Shaping a minibinder against FeoB

The target is FeoB, a ferrous iron transport protein from Bacillota; the chain shown may be just one domain of it.

Target sequence: MNTKNSITTNDKKVYLVGSPNVGKSVIFNYLTDSYALVSNYPGTTVELSTGKILIEGQVVRLIDTPGIYSLYFPISEEEKVTRKVLMTGNPDLVIHVIDAKNIEKMLVMTFELLELGYNLILVLNIIDEAKKLGISINTELLSNILGIPVVGTVSITGQGMRELFFLISKMVI

The site lies mostly on helices, which present hydrophobic residues such as Val108, Phe111, Leu141, Leu142 and Ile145 alongside the acidic Glu104, Glu112 and Glu115. Loops add Tyr72, Phe73 and the stretch from Ser136 to Asn138. The binder has 65 residues and meets this surface with two helices.

Starting binder: MKKIKKLKKEVKKYKKDVVKAFKILRKVSENSDKDSEEYIKARDDFFKALSKFDKALKKLFKNEQ

In silico complex, binder last:
């Protein structure tokens, strides 16, 4: 048992990943109650935001990563940093946030993460807009097919966020 | 319902095809430039497999409702 209350190497680490403009920052702010510490990834000017989630008396670090579409097709220096952070960070959990309106393109990284063996949650954000467009999504069925938890969210209103918090708790504690 | 079970089997088959295509792409991406014909083919095969998976998944969702 660590008596120093260390929050560096012993804290559970959860990585929040997703492409730009999927509502990832709103989800980050909801989970961390809008508290973040911003620092550069070593040897770069790329910023990472780290927040904390308190679960059953334990600190869980939530790392918000720069937007990325794929681990194996990175285009930007920010995407290359995100890839490196994931590959070297030994995450206890990865949360992949995608826009429910663009599932086909955004499942690319989901499959990459699955095949690399990460402990993974898929979040389908903006699910209310997908429904308005007539896009039929069954998250329970998708979860069974992919073999991972799938949560539909509307991060602006908070719909699905309690379920997401519960899943994080169950999977890291 | 035989129709739903066949659709689920089809989706699961295409999932396996996506996984296989990704394993090939992962190996190629570590050994080849992104401009190489080998990389481009592996990438295209992966996206084609994913498109088939997506189409089957959409069909399954419509029949579940």
């Amino acid at each position: 048992m660590n008596t120093k209350n260390s929050i560096t190497t012993n804290d559970k680490k959860v990585y929040l990943v997703g492409s730009p403009n999927v509502g990832k920052s709103v989800i980050f702010n909801y989970l961390t109650d809008s508290y973040a510490l911003v620092s550069n990834y070593p040897g770069t000017t790329v910023e990472l935001s780290t927040g904390k989630i308190l679960i059953e008396g334990q600190v869980v670090r939530l790392i918000d990563t720069p937007g990325i579409y794929s681990l194996y097709f990175p285009i930007s220096e920010e995407e290359k940093v995100t890839r490196k952070v994931l590959m070297t960070g030994n995450p206890d959990l990865v949360i992949h946030v995608i826009d429910a309106k663009n599932i086909e393109k955004m499942l690319v990284m989901t499959f990459e993460l699955l095949e690399l063996g990460y402990n993974l949650i898929l979040v389908l954000n903006i699910i209310d807009e997908a429904k308005k467009l007539g896009i039929s999504i069954n998250t329970e069925l998708l979860s069974n097919i992919l073999g991972i938890p799938v949560v539909g969210t509307v991060s602006i209103t908070g719909q699905g966020m309690r379920e997401l918090f519960f899943l994080i708790s169950k999977m890291v504690i | 319902m035989k129709k739903i079970k066949k659709l689920k089997k089809e989706v699961k088959k295409y999932k396996k095809d996506v996984v296989k295509a990704f394993k090939i792409l992962r190996k190629v991406s570590e050994n080849s430039d992104k401009d190489s014909e080998e990389y481009i083919k592996a990438r295209d095969d992966f996206f084609k497999a994913l498109s088939k998976f997506d189409k089957a998944l959409k069909k399954l969702f419509k029949n579940e409702q």

Every structure and outcome here comes from a computer model of the interface, and none from an experiment. Each design is compared with the parent, the best design up to that point. Mutations are always in the binder, and residues numbered above 65 always belong to the target.

1. What happens when valine 18, in the first helix, changes to threonine? Prediction: the design binds more weakly, and the parent stays. Val18 packs against the target's Phe111, whereas the threonine version cannot be placed reliably. Threonine has nearly valine's shape but trades a methyl for a hydroxyl, which probably suits an aromatic neighbor less well.

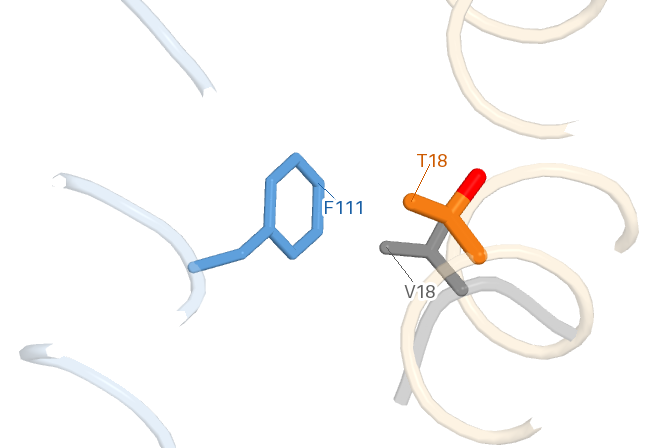
Valine 18 to threonine beside Phe111, with the old side chain gray, the new one orange and the target blue. The close-ups each come from a single predicted structure, whose polar contacts are dashed; the text follows the consensus of the predictions, so the two can differ.

2. How does phenylalanine 22 to methionine fare? Prediction: affinity rises, and this design becomes the parent. Methionine touches the same Tyr72, Glu112 and Glu115 as the ring did. Nearby, Lys23 now packs on Glu115 and Arg26 forms a salt bridge with it, while Val19 leaves Glu115 and Lys15 loses a hydrogen bond to the Ile145 backbone. A slimmer, flexible side chain may let the binder's positive charges settle against the glutamate.

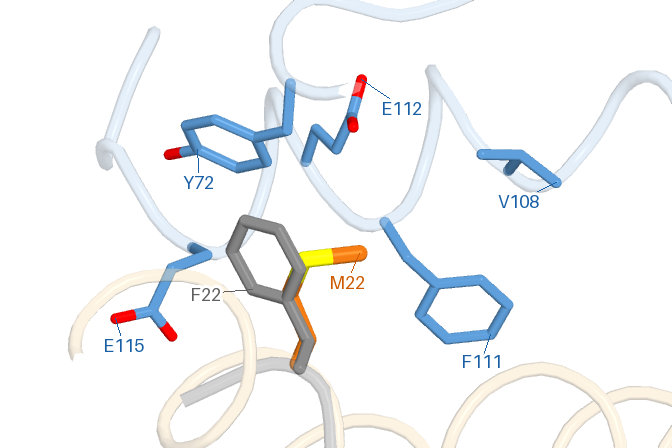
Phenylalanine 22 to methionine among Tyr72, Phe111, Glu112 and Glu115.

3. What comes of pairing arginine 26 to methionine with aspartate 54 to lysine? Prediction: binding is far weaker, so neither is kept. In the parent, Arg26 lies on Tyr72 and pairs with Glu115, while Asp54 sits close to the like-charged Glu104. The variant has no dependable pose. Losing the salt bridge could outweigh any relief near Glu104, but the two effects cannot be separated.

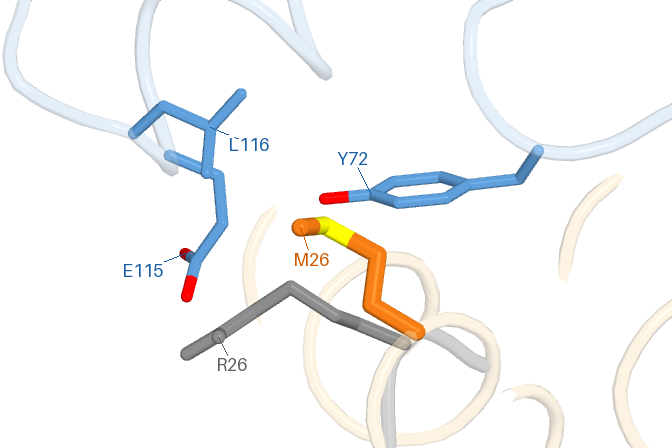
Arginine 26 to methionine, overlaid on the parent's pose, near Tyr72, Glu115 and Leu116.

4. In the second helix, what does phenylalanine 47 to tryptophan do? Prediction: the effect is negative, and the parent is retained. Phe47 touches both Phe73 and Val108, but tryptophan keeps only Val108. Lys15 gains hydrogen bonds to the target's backbone and Met22 shifts from Glu115 to Phe111, apparently without compensating. The larger ring may fit poorly beside Phe73.

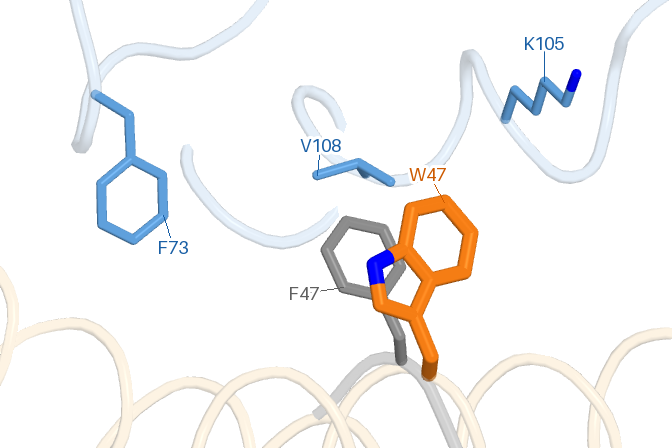
Phenylalanine 47 to tryptophan with Phe73, Lys105 and Val108.

5. Suppose tyrosine 39 goes to phenylalanine and phenylalanine 61 to leucine: what follows? Prediction: affinity falls, and the pair is set aside. Position 39 still packs on Phe73. Phe61 spans Ser136, Ile137, Asn138 and Leu141, whereas leucine reaches only Leu141. That shrunken footprint makes position 61 the likelier cause, though this design alone cannot establish it.

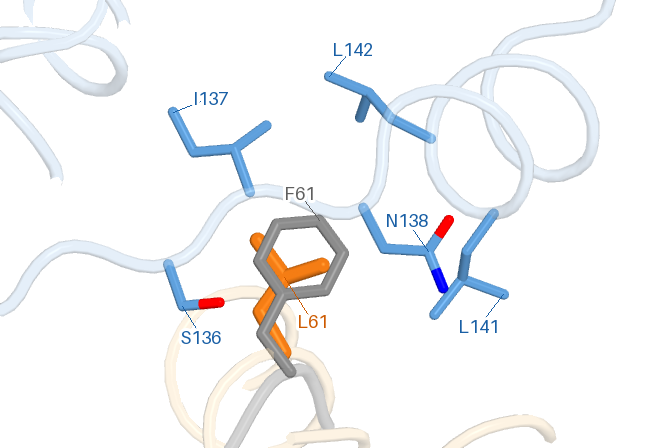
Phenylalanine 61 to leucine near Ser136, Ile137, Asn138 and Leu141.

6. What is the effect of lysine 8 to tyrosine, early in the first helix? Prediction: binding strengthens, making this the new parent. Lysine touches Leu141 alone, while tyrosine covers Ile145 too. Elsewhere, Met22 gains Phe111, and Lys58 loses a salt bridge with Glu104. A broad ring plausibly shields these hydrophobic residues better than a thin, charged chain.

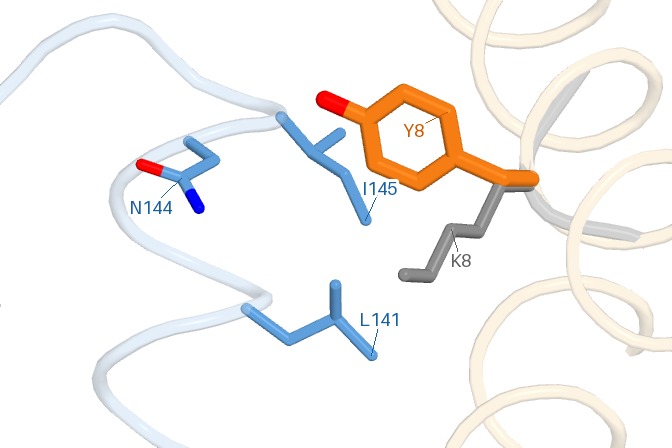
Lysine 8 to tyrosine beside Leu141, Asn144 and Ile145.

7. How does the design respond to phenylalanine 61 to isoleucine? Prediction: the change is strongly unfavorable and is dropped. Of the ring's partners, only Ser136 remains. Tyr8 also loses Ile145, and Met22 loses Phe111. The short, branched side chain seems unable to span the target's loop, and the loosening appears to spread.

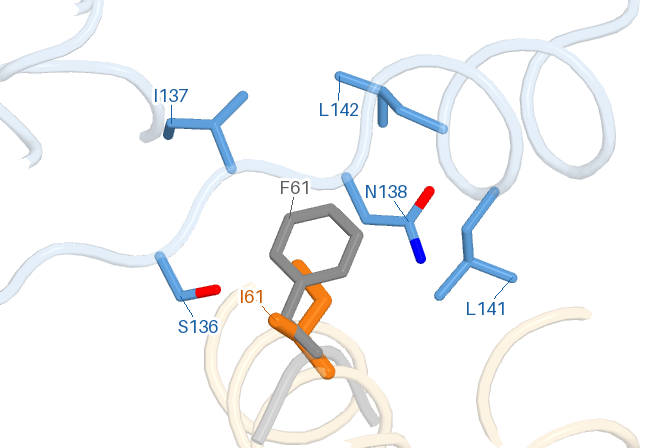
Phenylalanine 61 to isoleucine facing Ser136, Ile137, Asn138 and Leu141.

8. And phenylalanine 61 to leucine, this time alone? Prediction: the design binds much more weakly, leaving the parent in place. Leucine gives up the loop and only grazes Leu141, while Met22 parts from Phe111 and Phe47 from Val108. Taken with isoleucine, this suggests that position 61 needs the reach and flat face of a ring.

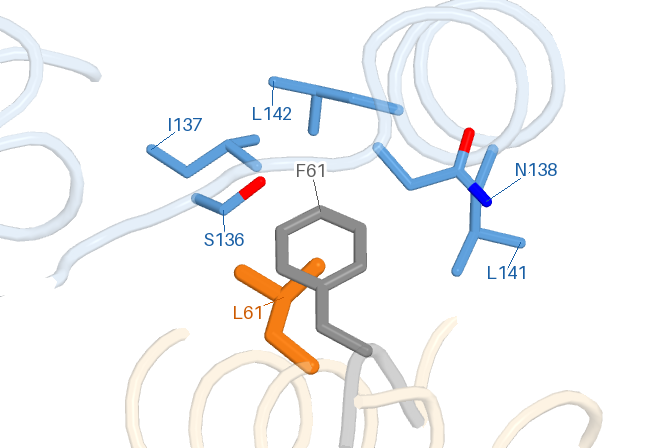
Phenylalanine 61 to leucine, as a single mutation, near Ser136 to Asn138, Leu141 and Leu142.

9. Where does leucine 57 to alanine lead? Prediction: affinity drops sharply, and leucine stays. Leu57 packs on Leu142, but the alanine version docks differently, with position 57 against Phe73. That contact reflects a displaced binder, and the leucine probably helps hold the original arrangement.

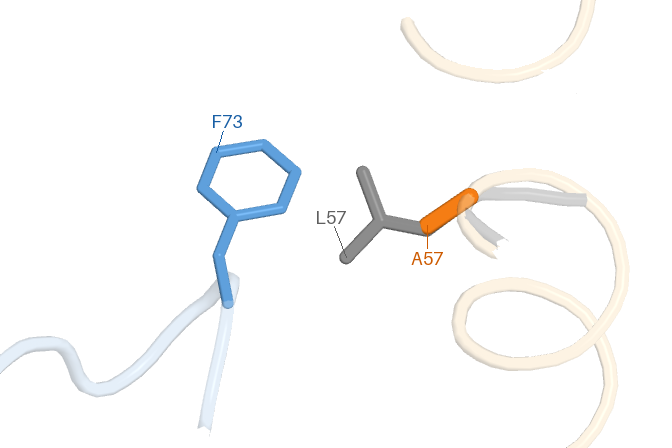
Leucine 57 to alanine near Phe73, with the old binder overlaid on the new pose.

10. What about leucine 60 to phenylalanine? Prediction: the effect is strongly negative, so the parent is unchanged. Leu60 rests on Leu141, and with phenylalanine the model finds no convincing placement. The rigid ring may be too bulky here.

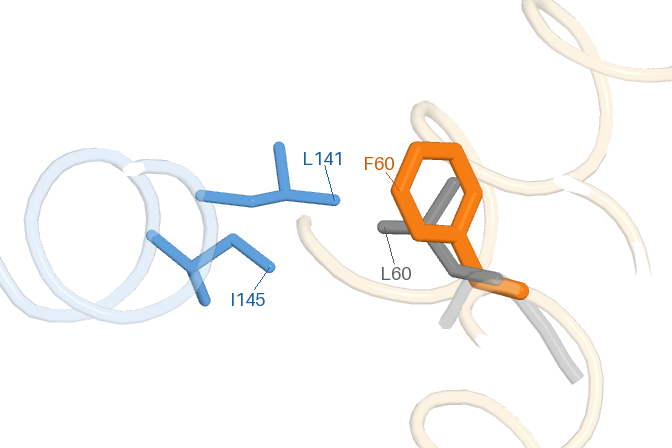
Leucine 60 to phenylalanine beside Leu141 and Ile145.

11. How does leucine 60 to valine compare with the parent? Prediction: binding weakens greatly, and valine is discarded. It still touches Leu141, and Val19 loses Phe111, which hardly explains so large a drop. Since a larger and a smaller residue both fare badly, leucine's particular length and shape seem to matter.

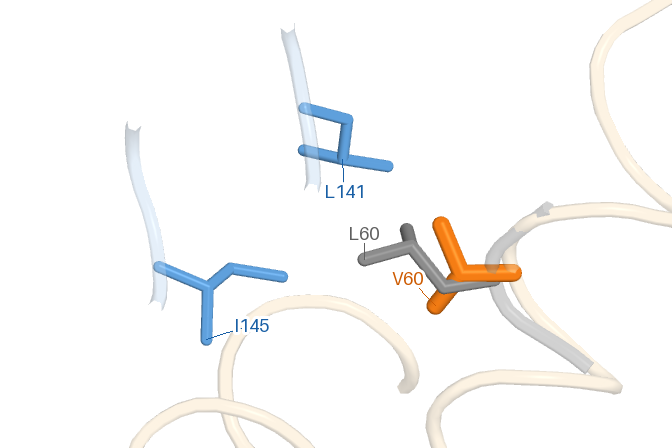
Leucine 60 to valine beside Leu141 and Ile145.

12. What results from leucine 50 to isoleucine together with glutamine 65 to methionine? Prediction: the combination is unfavorable and is not carried forward. Isoleucine keeps leucine's contacts with Glu104 and Phe111 and adds Val108, while Ser51 gains a hydrogen bond to Glu104 and Phe53 reaches Leu107. At the tail, Gln65 only brushes Ser136, and methionine finds no lasting partner. These contacts do not account for the decline, and neither mutation can be singled out.

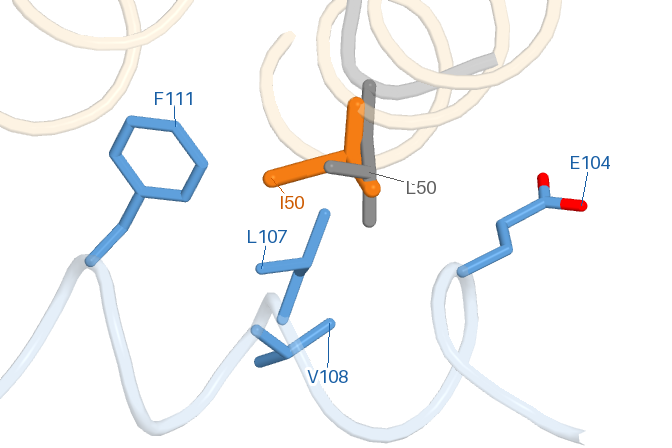
Leucine 50 to isoleucine among Glu104, Leu107, Val108 and Phe111.

13. Back in the first helix, what does lysine 15 to phenylalanine bring? Prediction: affinity falls steeply, and lysine remains. Lys15 packs on Phe111 and, in several designs, donates hydrogen bonds to the backbone of Ile145 or Leu146. Phenylalanine leaves the pose uncertain. It may lack the flexibility to fit here, and it has no polar tip for those backbone groups.

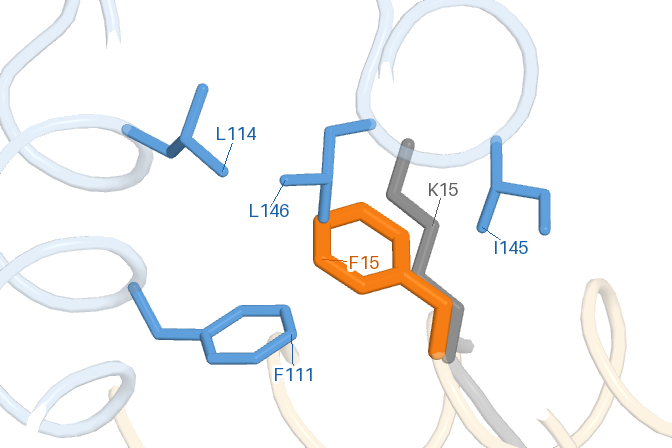
Lysine 15 to phenylalanine, overlaid on the parent's pose, near Phe111, Ile145 and Leu146.

14. How is leucine 50 to asparagine received? Prediction: the design binds far more weakly and is abandoned. Leu50 lies against Glu104 and Phe111, but no trustworthy pose emerges with asparagine. Burying a polar amide against Phe111 is probably costly, even though its size is close to leucine's.

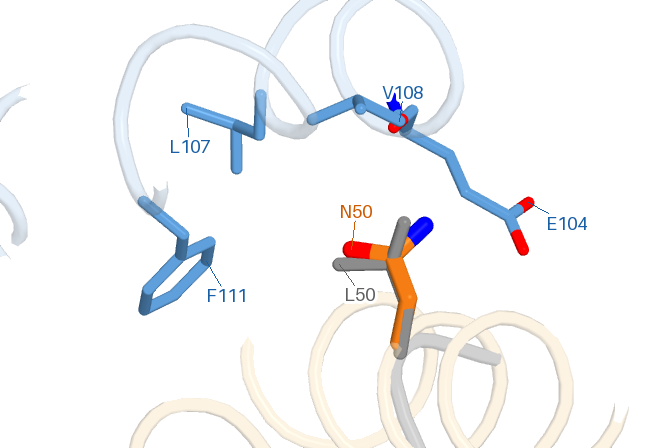
Leucine 50 to asparagine, overlaid on the parent's pose, with Glu104, Leu107, Val108 and Phe111.

15. What happens with methionine 22 to tyrosine? Prediction: the mutation is highly unfavorable, so methionine stays. Tyrosine keeps Tyr72, Glu112 and Glu115 but exchanges Phe111 for Phe73, and the salt bridge from Arg26 to Glu115 disappears. That bridge was also absent with phenylalanine, suggesting that a ring at position 22 interferes with it.

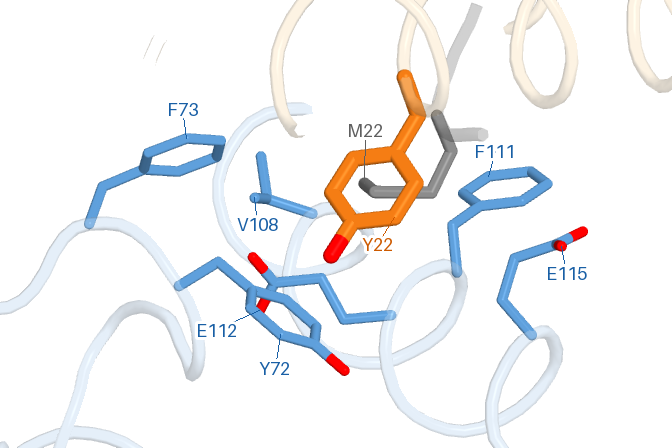
Methionine 22 to tyrosine among Tyr72, Phe73, Phe111, Glu112 and Glu115.

16. What does phenylalanine 53 to methionine do to binding? Prediction: it weakens it severely, and the parent stands. Phe53 bridges Phe111 and Ile145, whereas the methionine variant has no well-defined pose. The swap that helped at position 22 does not transfer, perhaps because this spot needs a broad, rigid surface.

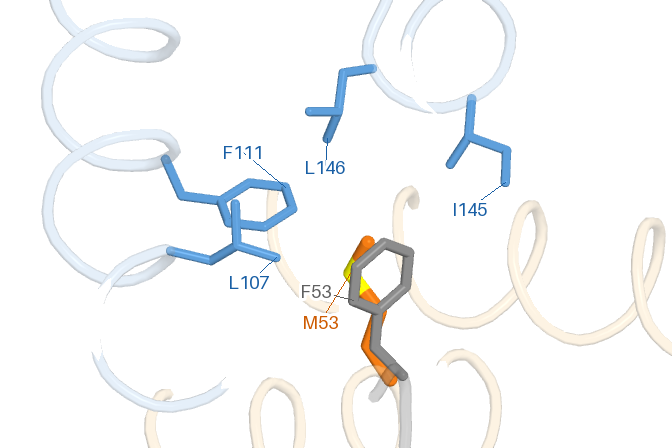
Phenylalanine 53 to methionine with Leu107, Phe111, Ile145 and Leu146.

17. How does tyrosine 39 to phenylalanine behave by itself? Prediction: the effect is positive, and this design takes over as parent. Both rings pack on Phe73, so the contacts do not explain the gain; possibly the hydroxyl was partly buried without a partner. The result also supports Leu61 as the source of the loss in design 5.

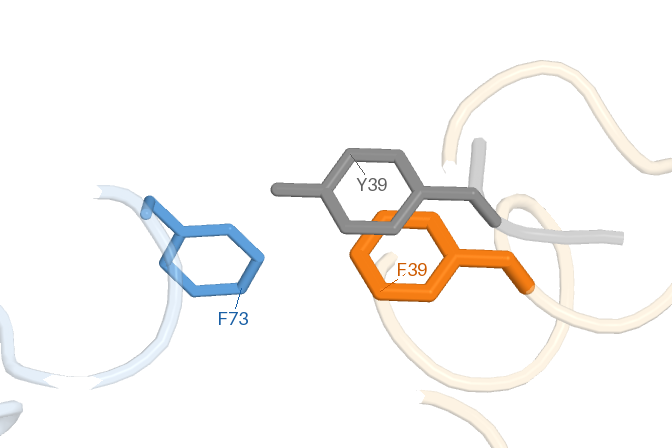
Tyrosine 39 to phenylalanine against Phe73.

18. What follows from aspartate 54 to asparagine? Prediction: affinity is essentially unchanged, so the parent is kept. Asparagine removes the negative charge beside Glu104, still packs on it and forms a hydrogen bond to its backbone. However, Lys23 loses a salt bridge with Glu115, which may offset the local benefit.

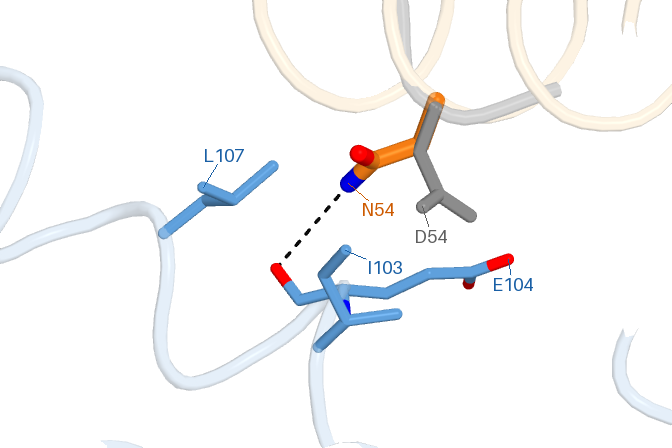
Aspartate 54 to asparagine near Ile103, Glu104 and Leu107.

19. And aspartate 54 to asparagine combined with lysine 58 to arginine? Prediction: the design binds more tightly, and both mutations are kept. Asn54 again bonds to the Glu104 backbone, and Arg58 forms a salt bridge with Glu104, as Lys58 does in this parent. Arginine's broad charged group may grip the carboxylate better. Since asparagine alone was neutral, arginine appears to tip the balance, though it may depend on Asn54.

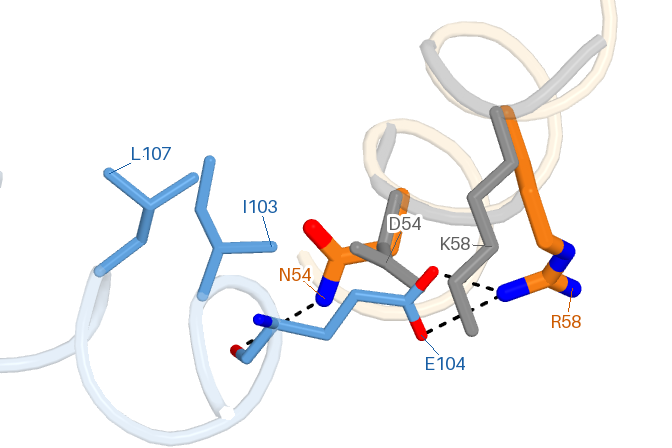
Aspartate 54 to asparagine and lysine 58 to arginine near Ile103, Glu104 and Leu107.

Design 19 is the best overall, predicted to bind far more tightly than the start, with a confidently modelled interface. It carries Tyr8, Met22, Phe39, Asn54 and Arg58.

Final binder: MKKIKKLYKEVKKYKKDVVKAMKILRKVSENSDKDSEEFIKARDDFFKALSKFNKALRKLFKNEQ

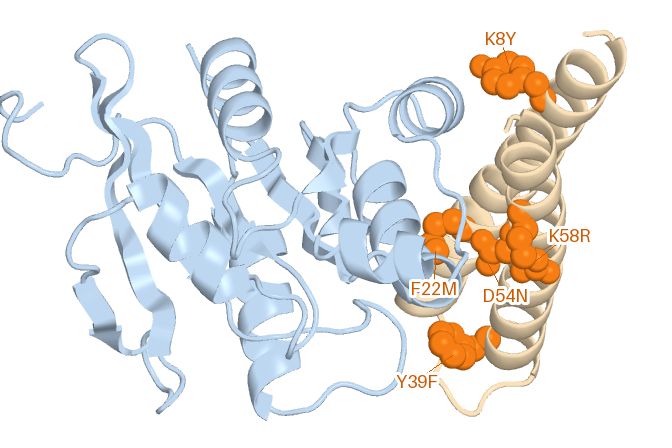
The final complex, with the target pale blue, the binder pale orange and the mutated side chains as orange spheres.

What does this target want from a binder? The predictions favor a closely fitted hydrophobic core. Around the target's Phe111, that means Val18, Leu50 and Phe53, with a flexible lysine at 15 and methionine at 22. The patch of Leu141, Leu142 and Ile145 favors a tyrosine at 8 and leucines at 57 and 60. Phenylalanine is preferred at 61, spanning the Ser136 to Asn138 loop, and at 39 and 47, against Phe73.

At the acidic edges, the predictions favor positive partners: Lys23 and Arg26 for Glu115, and Arg58, together with a neutral Asn54, for Glu104. They argue against polar side chains at 18 and 50, rings at 15, 22 and 60, a larger ring at 47, and trimming the side chains at 53, 57, 60 or 61. Being hydrophobic is not enough at these core positions, because the computed outcomes also depend on size and shape.